A phenylalanine at the very end of the target's chain marks one edge of this binding site. It follows a helix with exposed hydrophobic side chains, which lies beside a group of strands. The target is a PemK/MazF family toxin from a type II toxin-antitoxin system of Clostridium botulinum, and the binder is a nanobody (VHH).

Target sequence: MADIKDIYIVRIYYEDKIEKAKNRPIIIINKNVTDKETSYTISEITSAKPKDPPRHFDKFKEPIVKWKEAGLDKMSFVKVNKLYKIPSNKLYKKIGVMTDEDFDKVINRIVKQHF

Starting nanobody: QVQLQESGGGLVQAGGSLRLSCAASGSSFFILGSGWYRQAPGKEREFVAGITWTDRTNYADSVKGRFTISRDNAKNTVYLQMNSLKPEDTAVYYCAVLAIILGASLGDELPPETYWGQGTQVTVSS

A model of the two together, with the target as the first chain:
Amino acid sequence: MADIKDIYIVRIYYEDKIEKAKNRPIIIINKNVTDKETSYTISEITSAKPKDPPRHFDKFKEPIVKWKEAGLDKMSFVKVNKLYKIPSNKLYKKIGVMTDEDFDKVINRIVKQHF
Amino acid sequence: QVQLQESGGGLVQAGGSLRLSCAASGSSFFILGSGWYRQAPGKEREFVAGITWTDRTNYADSVKGRFTISRDNAKNTVYLQMNSLKPEDTAVYYCAVLAIILGASLGDELPPETYWGQGTQVTVSS
């Protein structure tokens, strides 16, 4: 059972490499419940810091300032340039909850890119 | 697709008030943020006020303290309360909504897109 601001690990199985899985931390931005299914709007989390000098896509990395409180084991960033829809059965493990302050910054960063 | 219906514009005396509304409707969607822009004749469209899903607000300096943006999530509606109106506020006001369309296909990227209303005229007489 997942809620907005939860941080989850999703496990991705590559079809051509069925025994390989890739764990990806993600932030839940919205929960969508229909009569057919429950799905989530998410963005990916990365520990890959912006480069110096920054690369083009580094401008889309929003820091999670209170990463320890959120359950992460190192300084991490939300990749705010892409949002995805995933089914509830892709959520593998809850690792924490993002603070309200960091979550507000994530939403604001997404909105500012388009306004 | 998302359709926006603006209302609440009109003619008002300086010092008066108006409340603009913008209701969003359409297929399954999620609103990340909403805002108001305005355009006076011969001028470029300018930002007036914005509000995010987390209720963070932003205002143009020219309207701070006089205008208040708010939203009603249950009605998918954003409001602009305009007080202490001045002739300089005369413009066509446009609602803008940043939304994602919730498709049927899982795993798909959900690109946010900006939707615009048709505009509503606000005229402030001296």

All structures and binding effects here come from a model's calculations, not from experiments. Residues are numbered sequentially along each chain, not by an antibody scheme. Mutations are always in the nanobody, and the parent is the best design at the time each mutant is made.

At the start, CDR2 lies against the target's helix, around target residues D104 and I107, and CDR1 meets target N30. The long CDR3 touches target H114 and F115 and runs along the target stretch from K82 to K85.

## T114V

Introducing T114V into the binder increases its predicted affinity for the target. In CDR3, the binder's T114 donates or accepts a hydrogen bond at the backbone of target H114 and packs against target F115. Valine has nearly the same shape, with a methyl in place of the hydroxyl. It gives up the hydrogen bond and packs against both target residues, while binder I100 loses its packing with target T41.

The likely explanation is that nonpolar contact with these two rings is worth more than a hydrogen bond that water could also supply. T114V is carried forward.

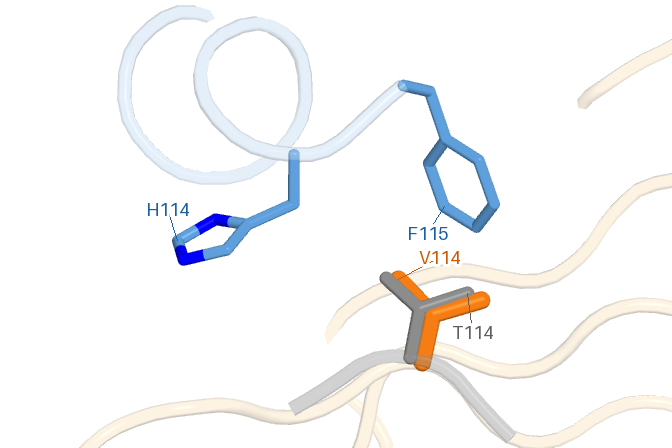
T114V beside target H114 and F115, with the old side chain in gray, the new one in orange and the target's residues in blue. The close-ups each come from a single predicted structure, whose polar contacts are dashed; a bond that most other predictions lack is treated as absent in the text.

## I101L

In the model, the I101L mutant looks like neither a better nor a worse binder than the parent. This CDR3 position makes no lasting contact with the target as either isoleucine or leucine. Moving a branch point on a side chain outside the interface would be expected to matter little, and the parent keeps I101.

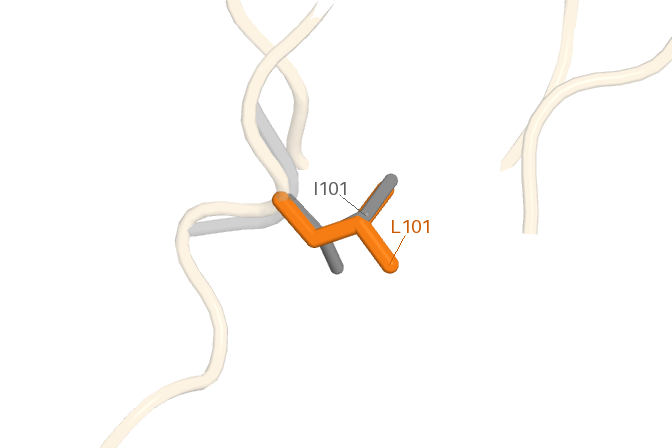
I101L, with no target residue near enough to be drawn.

## F30M and G33H

Judged against the parent, the F30M/G33H mutant's predicted hold on the target is far looser. Both positions are in CDR1. In the parent, F30 rests on target I29 and N30, and G33 just grazes target V111 and F115. The model cannot place the mutant on the target with confidence, so there are no new contacts to compare.

Methionine removes a flat aromatic surface, and histidine adds a ring where glycine may leave little room. Either could be responsible, and neither is kept.

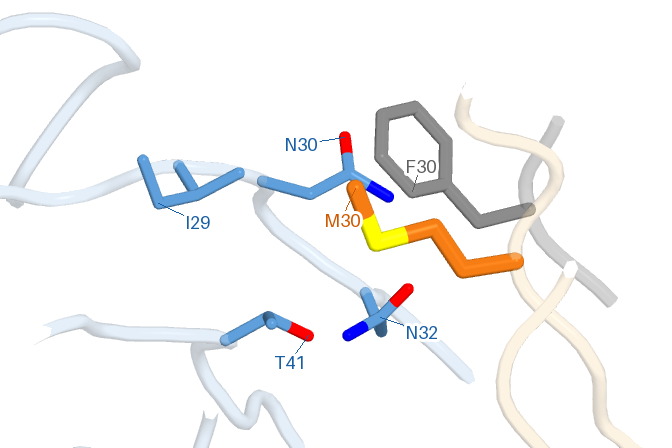
F30M, with target I29, N30, N32 and T41.

## D108E

In silico, the D108E mutant's affinity is on par with the parent's. The binder's D108, in CDR3, forms a backbone-to-backbone hydrogen bond with target K85, and glutamate forms the same bond. Because the contact uses main-chain atoms, an extra methylene in the side chain probably makes little difference. D108 stays.

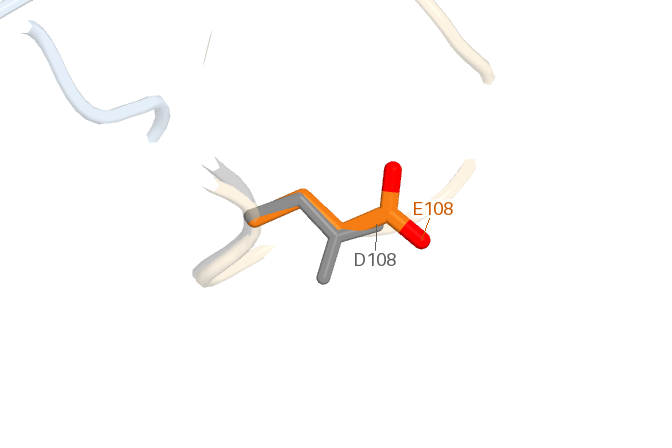
D108E, with no target residue close enough to appear.

## W53S

W53S is worth a look because it improves predicted binding to the target. In CDR2, W53 packs against I107 of the target helix, whereas the much smaller serine only brushes it. Meanwhile the binder's F30 gains packing against target T41.

Losing a large hydrophobic contact usually costs affinity, so the local contacts do not explain the gain. One possibility is that the tryptophan crowds this part of the site and that its removal lets CDR1 settle closer to the target's strands. W53S joins T114V in the parent.

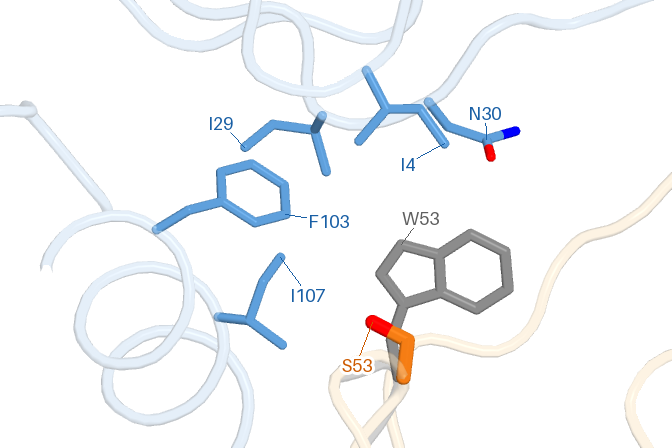
W53S, with target I4, I29, N30, F103 and I107.

## I100H and A104Y

Introducing I100H and A104Y together sharply decreases the binder's predicted affinity. Both are in CDR3. I100 lies at the edge of contact with target T41 and L83, and histidine packs against that leucine. Position 104 only skims target K85, whether it is alanine or tyrosine. The binder's F30 loses its packing with target T41.

A polar ring against a leucine may be a poor match, or the added bulk at either position may disturb the loop. The pair does not separate these possibilities, and both mutations are dropped.

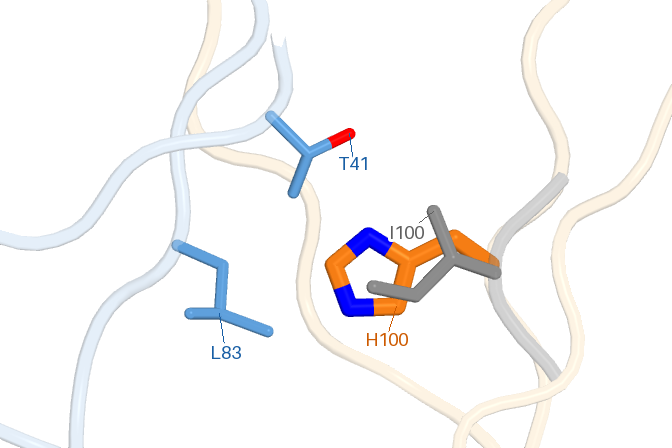
I100H next to target T41 and L83.

## L32F

The L32F mutant looks about as good a binder as the parent in the prediction. In CDR1, L32 lightly touches a hydrophobic patch made of target I29, I107, I110 and V111. Phenylalanine packs against target I29, L83 and I110. In CDR3, L98 gains packing with target I110, I100 with target T41, and L110 with target L83. The binder's F30, however, loses target T41.

The ring suits the patch chemically, but its size seems to rearrange the neighboring contacts with no net benefit. The parent retains L32.

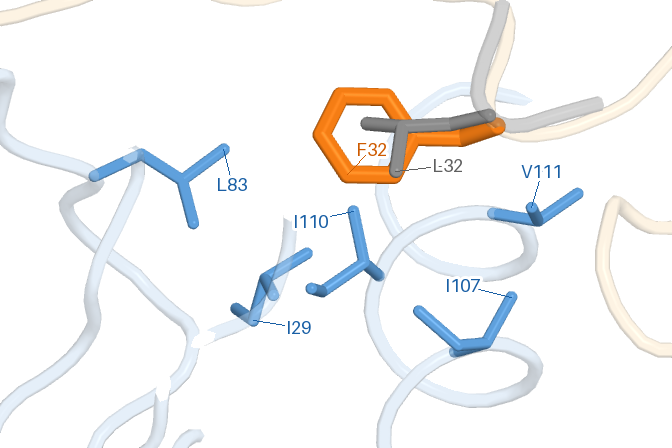
L32F among target I29, L83, I107, I110 and V111.

## F30N and D108M

Compared with the parent, the F30N/D108M mutant has a much looser predicted hold on the target. The binder's F30 packs against target N30 and T41. Asparagine stays against target N30 and adds a hydrogen bond to it, but no longer packs on T41. M108 preserves the backbone bond to target K85, and binder L106 gains packing with that lysine.

The new hydrogen bond may be a poor trade for the aromatic ring. D108M also removes a negative charge from a loop that runs past target lysines, so the loss cannot be assigned to one mutation. Neither is carried forward.

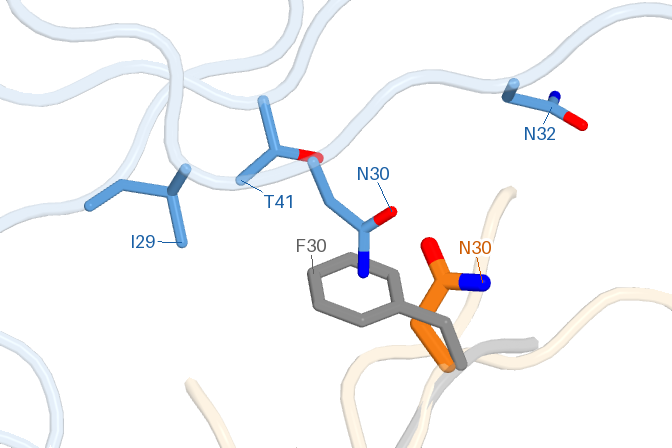
F30N, with target I29, N30, N32 and T41.

## P112N

In silico, the P112N mutant's affinity declines relative to the parent. In CDR3, P112 packs against target L83 and H114. Asparagine keeps contact with the histidine and forms a hydrogen bond to it, but loses the leucine. Binder L106 and L110 gain packing with target K85 and L83, respectively.

Proline offers a compact nonpolar ring and restricts the backbone. The added contacts apparently do not make up for losing one or both of these properties, and P112 stays.

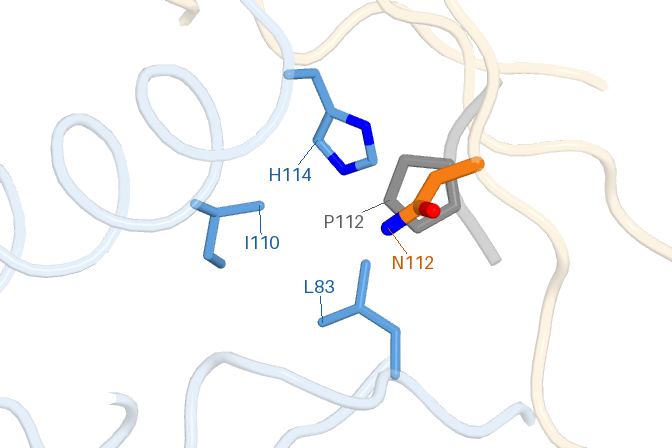
P112N near target L83, I110 and H114.

## F30N and P112T

The F30N/P112T pair is of interest because it impairs predicted binding. As before, asparagine at binder position 30 hydrogen-bonds to target N30 and gives up the packing with target T41. T112 rests on target H114 but, like asparagine at this position, loses target L83. Binder L106 and L110 again pick up target K85 and L83.

The result is consistent with a preference for the original rings at both positions, though their contributions cannot be separated. The drop is smaller than with F30N/D108M, which suggests that the partner mutation matters. The parent is unchanged.

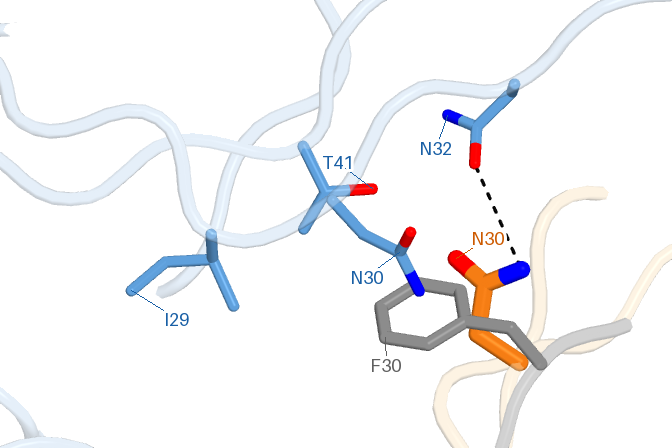
F30N from the pair with P112T, shown with target I29, N30, N32 and T41.

## L110G

Introducing L110G into the binder greatly decreases its predicted affinity. In CDR3, L110 packs against target T41, Y84 and K85, and its backbone hydrogen-bonds to that of target L83. Glycine holds no stable contact with the target. The damage also spreads: binder D108 loses its backbone bond to target K85, E109 its packing with target K82, and F30 its packing with target T41.

Glycine can form backbone hydrogen bonds, so their loss suggests that the leucine side chain holds this stretch of CDR3 in register with the target. The flexibility of glycine may add to the cost. L110 is retained.

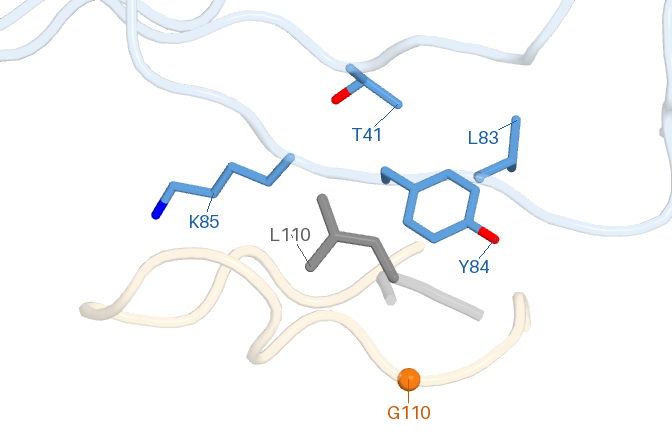
L110G, with target T41, L83, Y84 and K85.

## I100V and S105G

The I100V/S105G mutant looks like a better binder than the parent in the model. Both mutations shorten CDR3 side chains at the rim of the interface. I100 grazes target T41 and L83, while valine grazes only L83. S105 brushes target K85, and glycine makes no persistent contact.

No new contact accounts for the gain. Less bulk or a freer backbone may help the loop fit, but neither mutation is tested alone. Both are carried forward, alongside T114V and W53S.

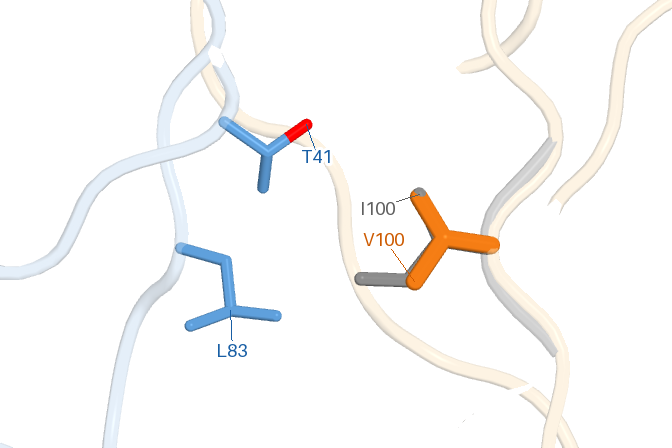
I100V beside target T41 and L83.

## L32F with V100 and G105

Judged against the updated parent, the L32F mutant's predicted hold on the target is looser. Here L32 lightly touches target I29, L83, I107, I110 and V111, and phenylalanine again packs against I29, L83 and I110. Binder L98 and L110 gain packing with target I110 and L83, and E109 forms a salt bridge with target K82. Binder F30 once more loses target T41.

The same mutation is neutral in the earlier parent, so its effect appears to depend on the neighboring CDR3. In both settings, tighter local packing brings no predicted gain, possibly because the ring displaces F30. L32 stays.

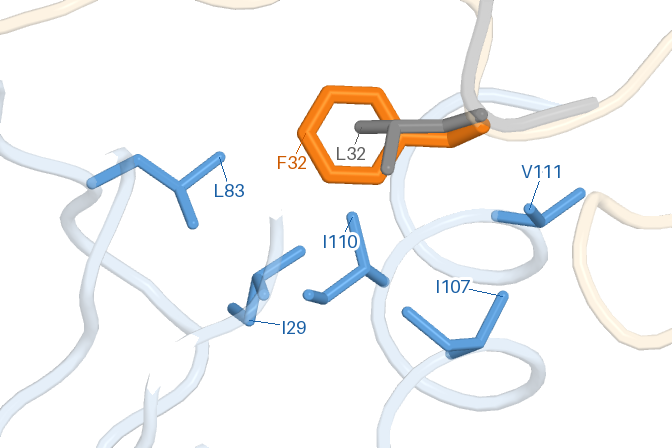
L32F in the updated parent, with target I29, L83, I107, I110 and V111.

## F30R

In silico, the F30R mutant's affinity falls far below the parent's. Arginine still lies against target N30 but loses the packing with target T41 that phenylalanine provides. It also brings a flexible, positively charged side chain close to target K31.

This single mutation shows that position 30 matters to the prediction. Together with the methionine and asparagine mutants, it suggests that the flat, nonpolar ring is hard to replace. The parent keeps F30.

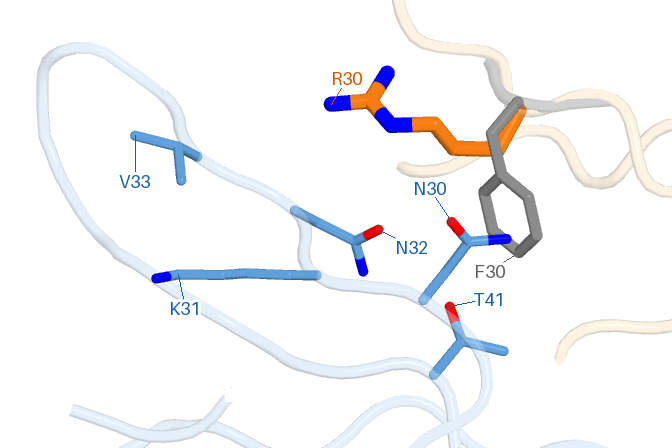
F30R, with target N30, K31, N32, V33 and T41.

## D108E with S53, V100 and G105

D108E merits a second look because it does not move predicted binding in this parent either. The backbone bond to target K85 persists. Binder L102 and A104 gain backbone hydrogen bonds to the same lysine, and L106 packs against target P87.

These additions may reflect a shift in a mobile part of the loop that brings little net stabilization. Either acidic residue seems to serve, and D108 remains.

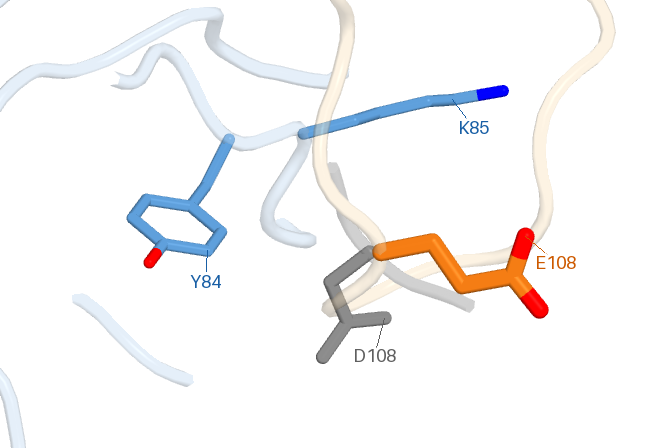
D108E near target Y84 and K85.

## E113Y

Introducing E113Y into the binder leaves its predicted affinity essentially unchanged. Although this CDR3 position lies between P112 and V114, which both touch the target, neither glutamate nor tyrosine makes a sustained contact. The side chain probably points away from the interface, where its charge and size matter little. The mutation is not kept.

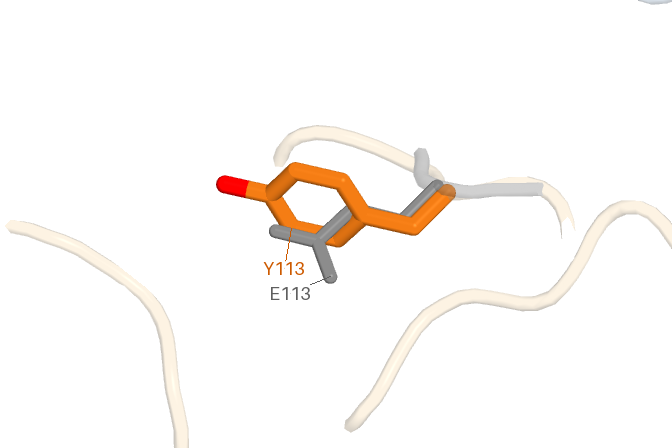
E113Y, with no target residue within drawing range.

## P111E

The P111E mutant looks no better and no worse than the parent as a predicted binder. Neither residue at this CDR3 position stays in contact with the target. Nearby, binder E109 gains a salt bridge with target K82 and L110 gains packing with target L83, without a net effect.

The contrast with P112 suggests that a proline in this loop matters more when its ring lies against the target. P111 stays.

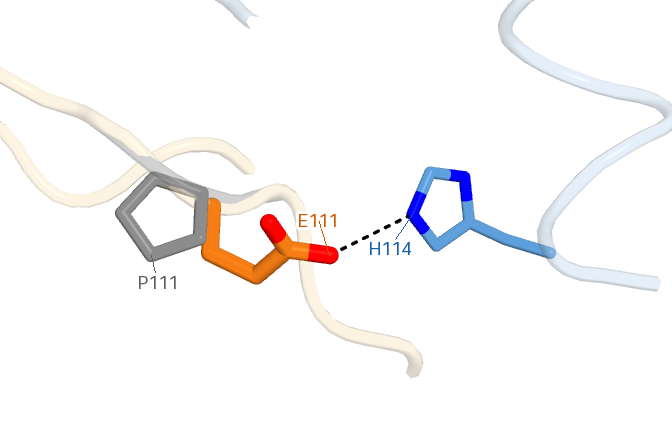
P111E, with target H114.

## The resulting design

The best design overall carries W53S, I100V, S105G and T114V. It is predicted to bind far better than the starting nanobody, and the model is confident about its interface.

Final nanobody: QVQLQESGGGLVQAGGSLRLSCAASGSSFFILGSGWYRQAPGKEREFVAGITSTDRTNYADSVKGRFTISRDNAKNTVYLQMNSLKPEDTAVYYCAVLAVILGAGLGDELPPEVYWGQGTQVTVSS

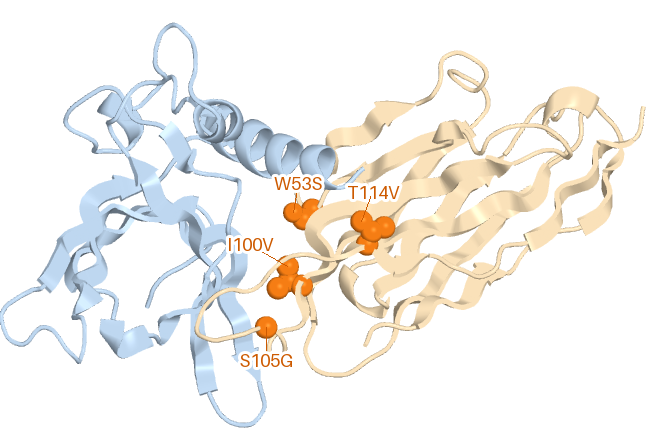
The final complex, with the target in pale blue, the binder in pale orange and the side chains that differ from the start as orange spheres.

## What the target wants

The predictions favor a nonpolar surface against the end of the target's helix. Binder L98 and V114 pack against target H114 and F115, with A96 and framework Y37 also touching F115. At binder position 114, valine does better than threonine. P112 spans target L83 and H114, and mutants with polar replacements there fare worse.

Along the target's strands, the predictions favor leucine at binder position 110 and phenylalanine at position 30, both packing against target T41. The backbones of binder 108 and 110 pair with target K85 and L83, and position 108 accepts either acidic side chain. In CDR2, T54 hydrogen-bonds to target D104 and R56 forms a salt bridge with it, though no mutant tests either contact.

Elsewhere, modest size is favored: serine at binder position 53, leucine at 32, and valine at 100 together with glycine at 105. Positions 101, 111 and 113 tolerate the substitutions tried. The changes to avoid are stripping the side chain from L110, replacing the rings of F30 or P112 with polar or charged groups, and adding bulk at 100 and 104 together. An extra contact or hydrogen bond does not by itself signal better predicted binding at this site.